The binder covers a patch of the DUF4258 domain-containing protein from Burkholderiales where short helices meet a strand and nearby loops. This surface mixes nonpolar side chains with charged ones and exposed backbone, and the starting miniprotein lays two helices across it. All structures and binding effects here are computed by a model, not measured experimentally.

Target sequence: MSQPTPIPLNDANMLRIIRELAQEPANVFVKKHARMRMKERSITLAQVVTCLRRGSIDEHAHESTGGDWRCTLRYQQAGDLVRVAAAIEKDESGQWIAVVTVF

Starting binder: GEEDEDAEDRLYRLFRRIARRLRKRVKSKRDRRRLDKAIMEFMQTFSSGFFDVLEELADEDGDEEIREMVREFREMYEEFKSQ

Computed backbone of the complex, before any changes:
Amino acid sequence: MSQPTPIPLNDANMLRIIRELAQEPANVFVKKHARMRMKERSITLAQVVTCLRRGSIDEHAHESTGGDWRCTLRYQQAGDLVRVAAAIEKDESGQWIAVVTVF
Amino acid sequence: GEEDEDAEDRLYRLFRRIARRLRKRVKSKRDRRRLDKAIMEFMQTFSSGFFDVLEELADEDGDEEIREMVREFREMYEEFKSQ
Repeated sequence: MSQPTPIPLNDANMLRIIRELAQEPANVFVKKHARMRMKERSITLAQVVTCLRRGSIDEHAHESTGGDWRCTLRYQQAGDLVRVAAAIEKDESGQWIAVVTVF
Repeated sequence: GEEDEDAEDRLYRLFRRIARRLRKRVKSKRDRRRLDKAIMEFMQTFSSGFFDVLEELADEDGDEEIREMVREFREMYEEFKSQ
């Protein structure tokens, strides 16, 4: 039931955390490279947030060199496919989603 | 890519810190929605339209540290845009 062990890194846990965080825009922060790619591809922040809230795993959850959890999500609506590379970052105030790049 | 440690990166990090700390203190649902909208607008445009909302909410619901960070952010942003 309640366990002292850390939550394991897998697609289900990563997706659950992402969807919980993405309910509040204050938990989603778009990095510089992702902002550049959004402009290049005409991808809106609304599309990115929708992908975070409703998308499916495109590249499996894994741990980056820095220790952050990472995955890629995909979401397609009306022929528009958006892929979002996301990381879970944290500090003493809690966790947030960092949007690393978009496709 | 270019310079990940440039002025834009510093602004991004300070904004994130302000947004996250202020969001935890804002009580009313209306003001939370206003703050959320301001955060999204900044993340999408990297433009200054949100300052009035940030300053108002920092005055109403923030603490002295948050108000100080907002003043610092405005100064950094103005310097950034003057380049």

## Step 1: R16N

R16N, in the binder's first helix, leaves predicted binding unchanged. The long arginine rests on the target's F29 and W96, while the shorter asparagine reaches only F29. The binder also shifts, and its D9 forms a salt bridge with target R35, which may offset the loss. The starting design remains the current lead.

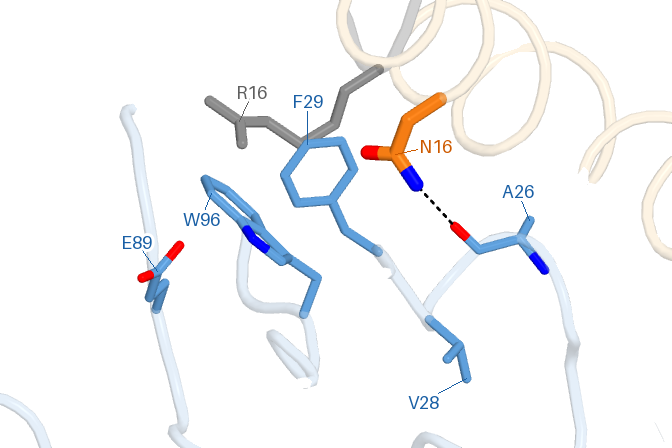
R16N near target F29 and W96, with the old side chain gray, the new one orange and target residues blue. These views use one predicted model apiece and draw its polar contacts as dashes; the description keeps to bonds found in a majority of the models.

## Step 2: Q44W

Predicted affinity is lower with Q44W, in the second helix. Glutamine lies against target L45; tryptophan adds P25, V28 and V49 and hydrogen-bonds to the backbone of P25 and V28. Fitting the bulky ring may come at a price, since the pose changes and binder M40 leaves L45. The mutation is dropped.

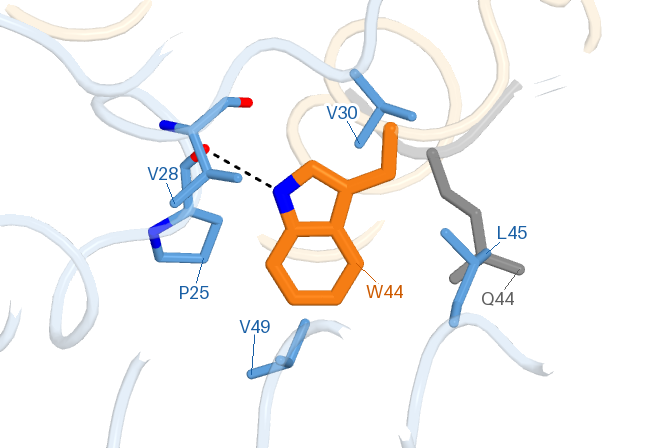
Q44W among target P25, V28, L45 and V49, with the old binder overlaid on the new pose.

## Step 3: E8N and R16L

Together, E8N and R16L in the first helix are expected to reduce affinity sharply. Binder E8 lies against target K32 and pairs with R35, which neutral N8 only grazes. L16 keeps target F29 but trades W96 for A26. Removing an acid beside basic residues is a plausible cause, though the two effects cannot be separated. Neither mutation is kept.

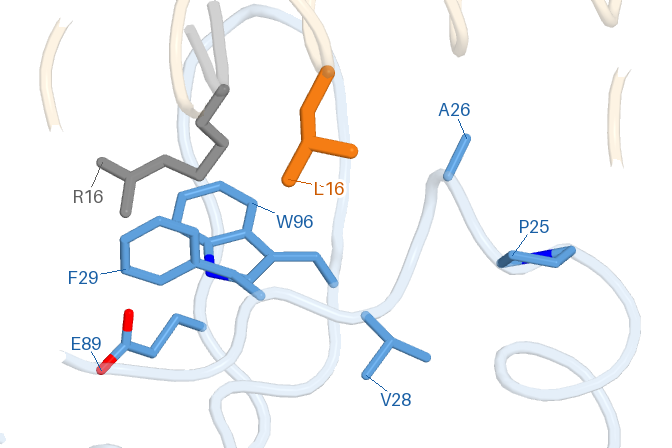
R16L beside target A26, F29 and W96.

## Step 4: Y12M and R20K

With Y12M and R20K, both in the first helix, the design is less likely to bind, by the model. Tyrosine covers target F29, V30 and K31 and hydrogen-bonds to the F29 backbone; methionine merely touches F29. Lysine retains the arginine's hydrogen bond to target N27, but loses those to S93 and the Q95 backbone, along with packing on F29 and W96. Either thinned contact could be responsible, and the pair is discarded.

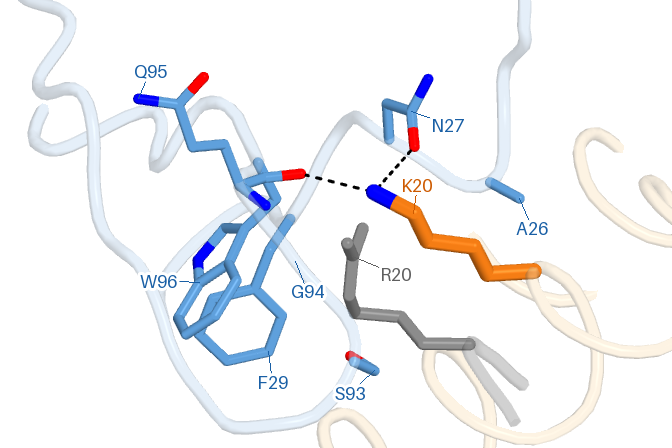
R20K near target N27, S93, Q95 and W96.

## Step 5: I39Y

I39Y, in the second helix, improves predicted binding. Isoleucine touches only target A26, whereas tyrosine spreads over P25, A26 and V28 and hydrogen-bonds to the V28 backbone. The binder settles differently too: its D9 replaces E8 as the partner of target R35, and its R13 meets F29. The gain could come from the ring or from this repositioning. This design becomes the current lead.

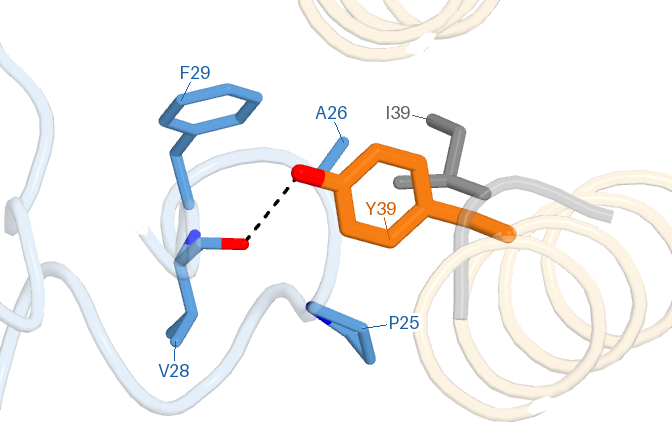
I39Y beside target P25, A26 and V28.

## Step 6: R20A and D36W

Predicted affinity falls steeply when R20A in the first helix is combined with D36W in the second. Alanine has no lasting contact, giving up the arginine's packing on target A26 and W96 and its hydrogen bonds to N27 and the Q95 backbone. Tryptophan, despite its size, touches just target P25, as aspartate does. Either change may drive the accompanying shift in pose, and both are set aside.

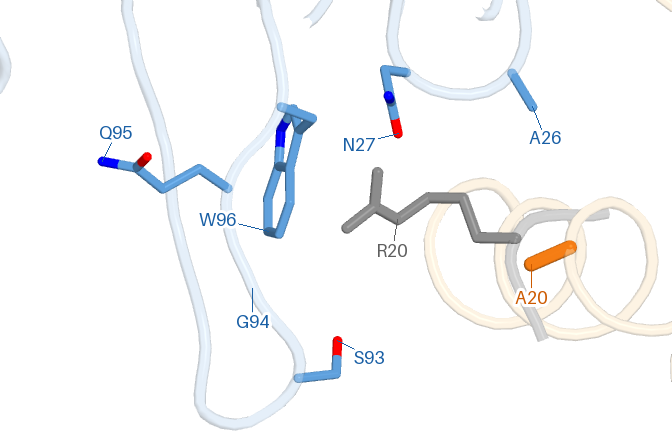
R20A near target A26, N27, Q95 and W96.

## Step 7: A19V and R23N

The first-helix pair A19V and R23N makes the design much less likely to bind, by the model. Valine presses on target A26, which alanine only brushes. Asparagine turns the arginine's salt bridge with target E24 into a neutral hydrogen bond. Weaker charge pairing or crowding at A26 could explain the result, so neither takes sole blame. The current lead stands.

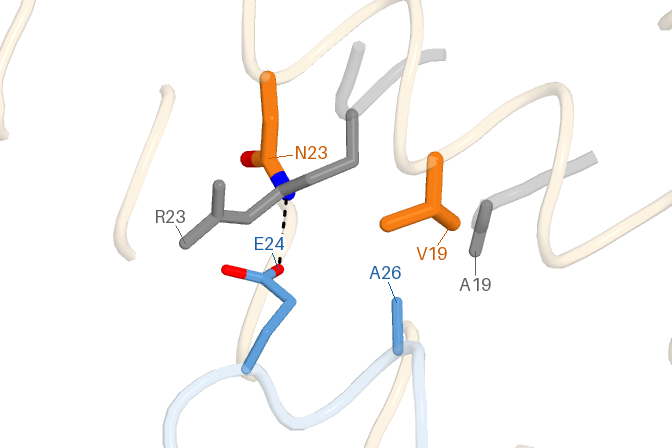
A19V and R23N facing target E24 and A26.

## Step 8: S47N

S47N leaves predicted affinity about the same. The position lies in a binder loop, and neither small polar residue makes steady contact with the target. The mutation is not carried forward.

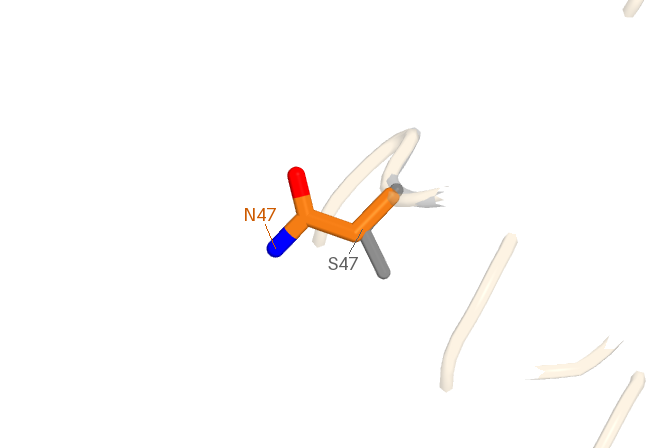
S47N, with no target residue close enough to draw.

## Step 9: E41A

Predicted binding is unchanged by E41A, in the second helix. Neither glutamate nor alanine engages the target, and binder Q44 slips off target L45 at no evident cost. The current lead keeps E41.

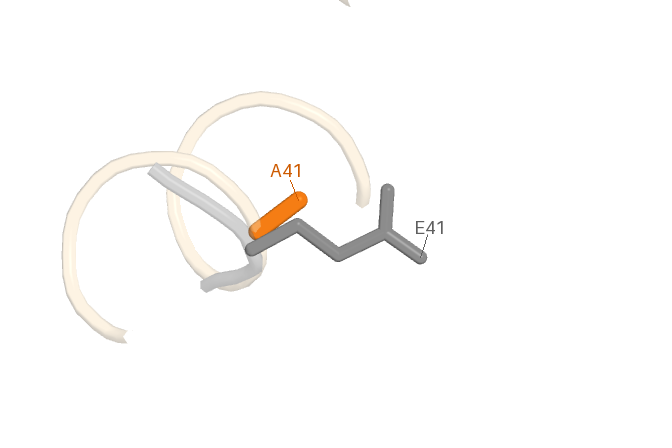
E41A, with no target residue near enough to show.

## Step 10: R23H and D36Y

Combining R23H in the first helix with D36Y in the second greatly reduces predicted binding. Histidine, mostly uncharged, still touches target E24 but offers a hydrogen bond in place of the salt bridge. Tyrosine stays on target P25, while binder M40 loses P25 and Y39 loses V28. Lost charge and disturbed packing are both plausible causes, and the pair is dropped.

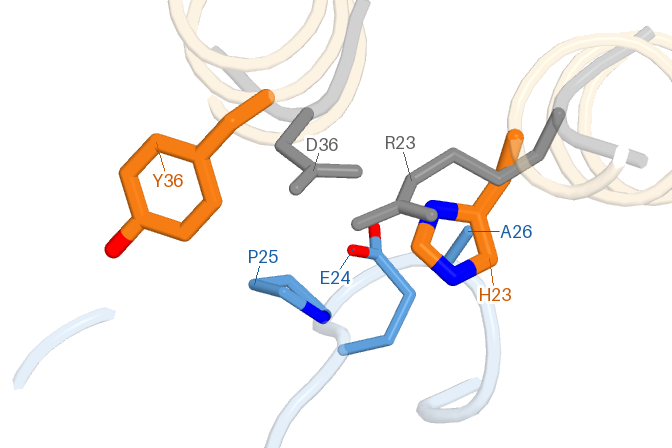
R23H and D36Y beside target E24, P25 and A26.

## Step 11: R16E and D36N

R16E in the first helix and D36N in the second are expected to cut affinity substantially. Glutamate keeps target F29, loses W96 and hydrogen-bonds to the V30 backbone. Asparagine adds target E24 and a hydrogen bond to the A26 backbone to its P25 contact. However, binder Y12 and R13 both leave F29, which may outweigh the new bonds. The current lead is retained.

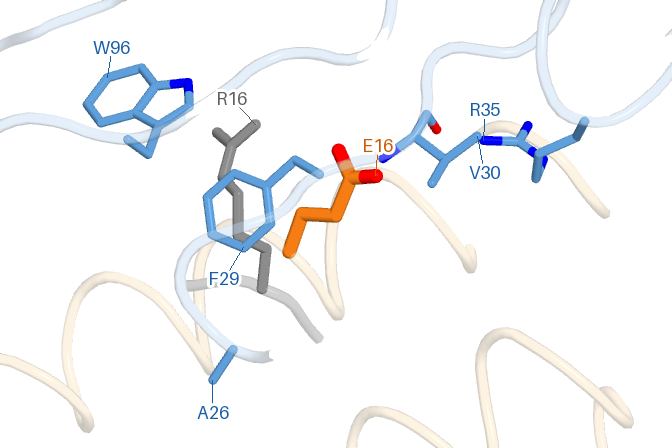
R16E near target F29, V30 and W96.

## Step 12: D6Q and D36Y

Predicted affinity is far lower with D6Q, in the loop before the first helix, and D36Y. Glutamine forfeits the aspartate's salt bridge with target K32, tyrosine again touches only P25, and the binder moves. Every replacement of binder D36 accompanies a large drop, which suggests that aspartate matters, although it is never changed alone. Neither mutation is adopted.

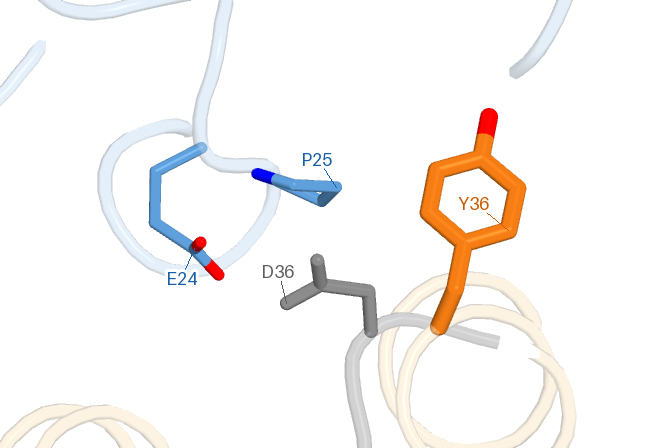
D36Y next to target E24 and P25.

## Step 13: Y12Q and Y39I

Y12Q and Y39I, one on each contacting helix, strongly reduce predicted binding. Glutamine keeps target F29 and hydrogen-bonds to the V30 backbone, but loses the tyrosine's contact with R35. Isoleucine keeps target P25 and A26 but not V28. Binder R13 and R16 also leave F29, so poorer coverage of that ring may contribute. Both tyrosines stay in the current lead.

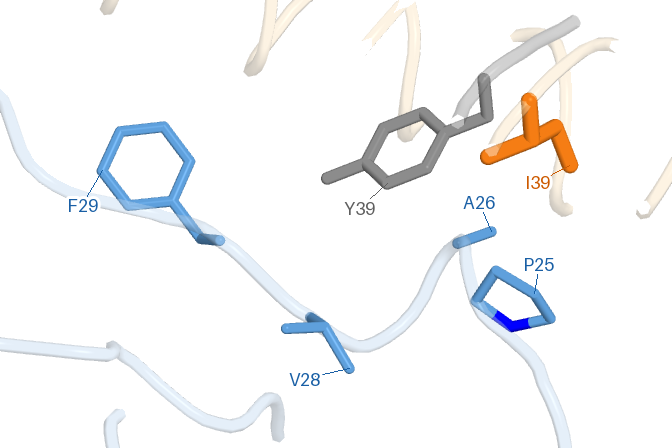
Y39I beside target P25, A26 and V28.

## Step 14: R16N and E41A

Applied together, R16N and E41A are expected to enhance affinity. Asparagine gives up target W96, keeps F29 and now hydrogen-bonds to the A26 backbone, a good use of a short amide. A41 remains out of contact. Each mutation alone is neutral, though R16N is tested alone only on the starting design, so the benefit may depend on the pairing or on Y39. The double mutant becomes the current lead.

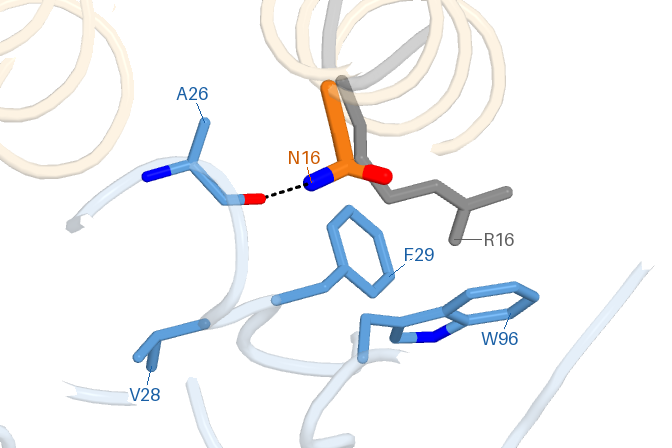
R16N near target A26, V28, F29 and W96.

## Step 15: E2D

With E2D, the design is about as likely to bind as before, by the model. This swap in the binder's opening loop preserves the charge, and neither acid holds on to the target. It is not kept.

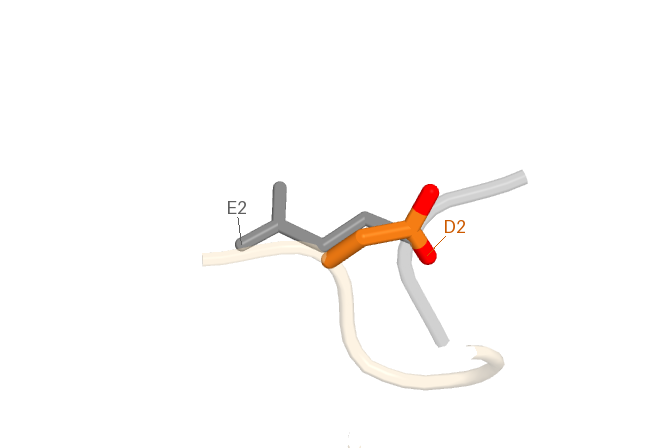
E2D, with no target residue within drawing range.

## Step 16: Y39V and R74K

Predicted affinity is higher with Y39V in the second helix and R74K in the fourth. Valine retains target P25 and A26 but loses the hydrogen bond to the V28 backbone, and position 74 stays off the interface. Binder D6 and E8 both gain salt bridges to target R35, which may help, though the local contacts do not explain the gain. Both mutations join the current lead.

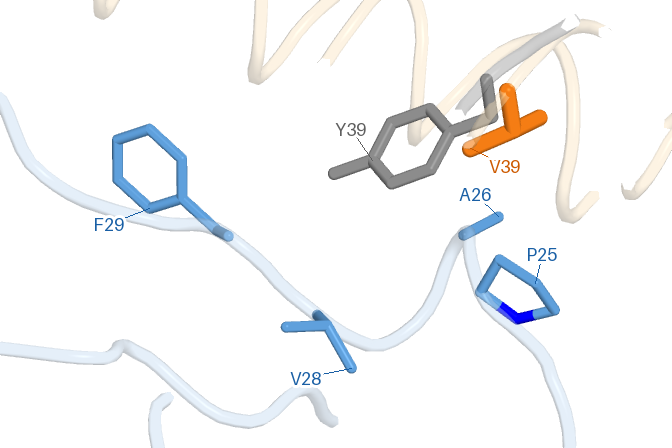
Y39V beside target P25, A26 and V28.

## Step 17: D9T

D9T, in the first helix, greatly reduces predicted binding. Aspartate lies against target F29 and K32, hydrogen-bonds to the K32 backbone and forms a salt bridge with R35. Threonine manages only a hydrogen bond to R35, and binder D6 loses its bridge there as well. A negative charge probably helps anchor this end of the helix, so D9 stays.

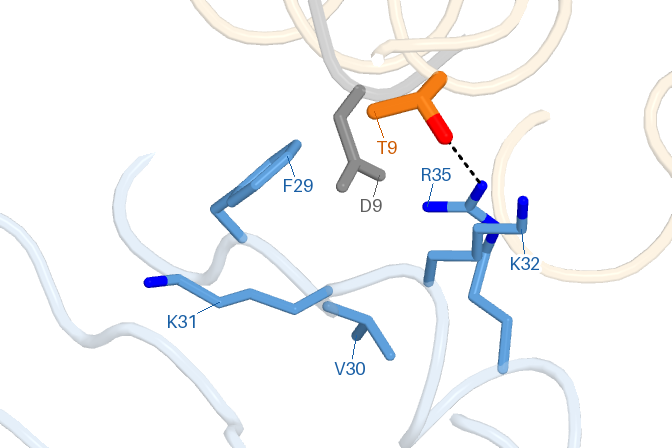
D9T near target F29, K32 and R35.

## What the target wants

The best design comes from step 16 and differs from the start by R16N, I39V, E41A and R74K. Its predicted binding is far better, and its modelled interface is confident.

Final binder: GEEDEDAEDRLYRLFNRIARRLRKRVKSKRDRRRLDKAVMAFMQTFSSGFFDVLEELADEDGDEEIREMVREFKEMYEEFKSQ

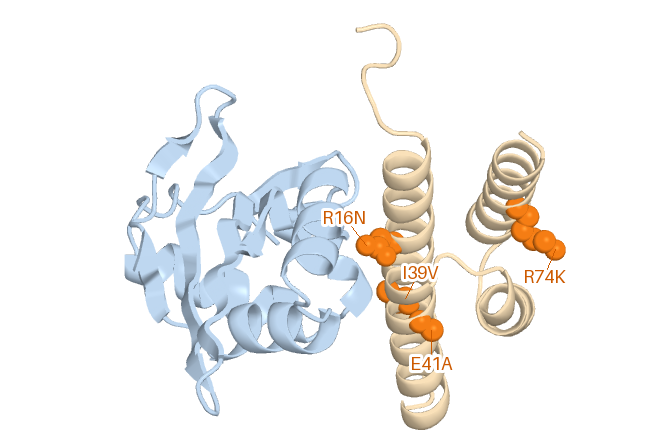
The final complex, with the target pale blue, the binder pale orange and side chains that differ from the start as orange spheres.

The predictions favor acids at binder positions 6, 8 and 9, facing target K32 and R35, with the clearest evidence for D9. Further along, binder Y12 and R13 cover target F29, and a short amide at 16 bonds to the backbone of A26 and V28. Binder R17 pairs with target D91, R20 holds A26, and R23 pairs with E24.

On the second helix, binder V39, M40 and M43 supply nonpolar packing across target P25, A26, L45 and V49, flanked by D36 and Q44. Position 39 accepts tyrosine or valine, depending on context, so size alone is a poor guide.

The predictions argue against threonine at binder position 9 and tryptophan at 44. On the weaker evidence of paired mutations, they also disfavor replacing D6, E8, Y12, R20, R23 or D36, or putting leucine or glutamate at 16. More contacts at one position help little if the rest of the interface gives way.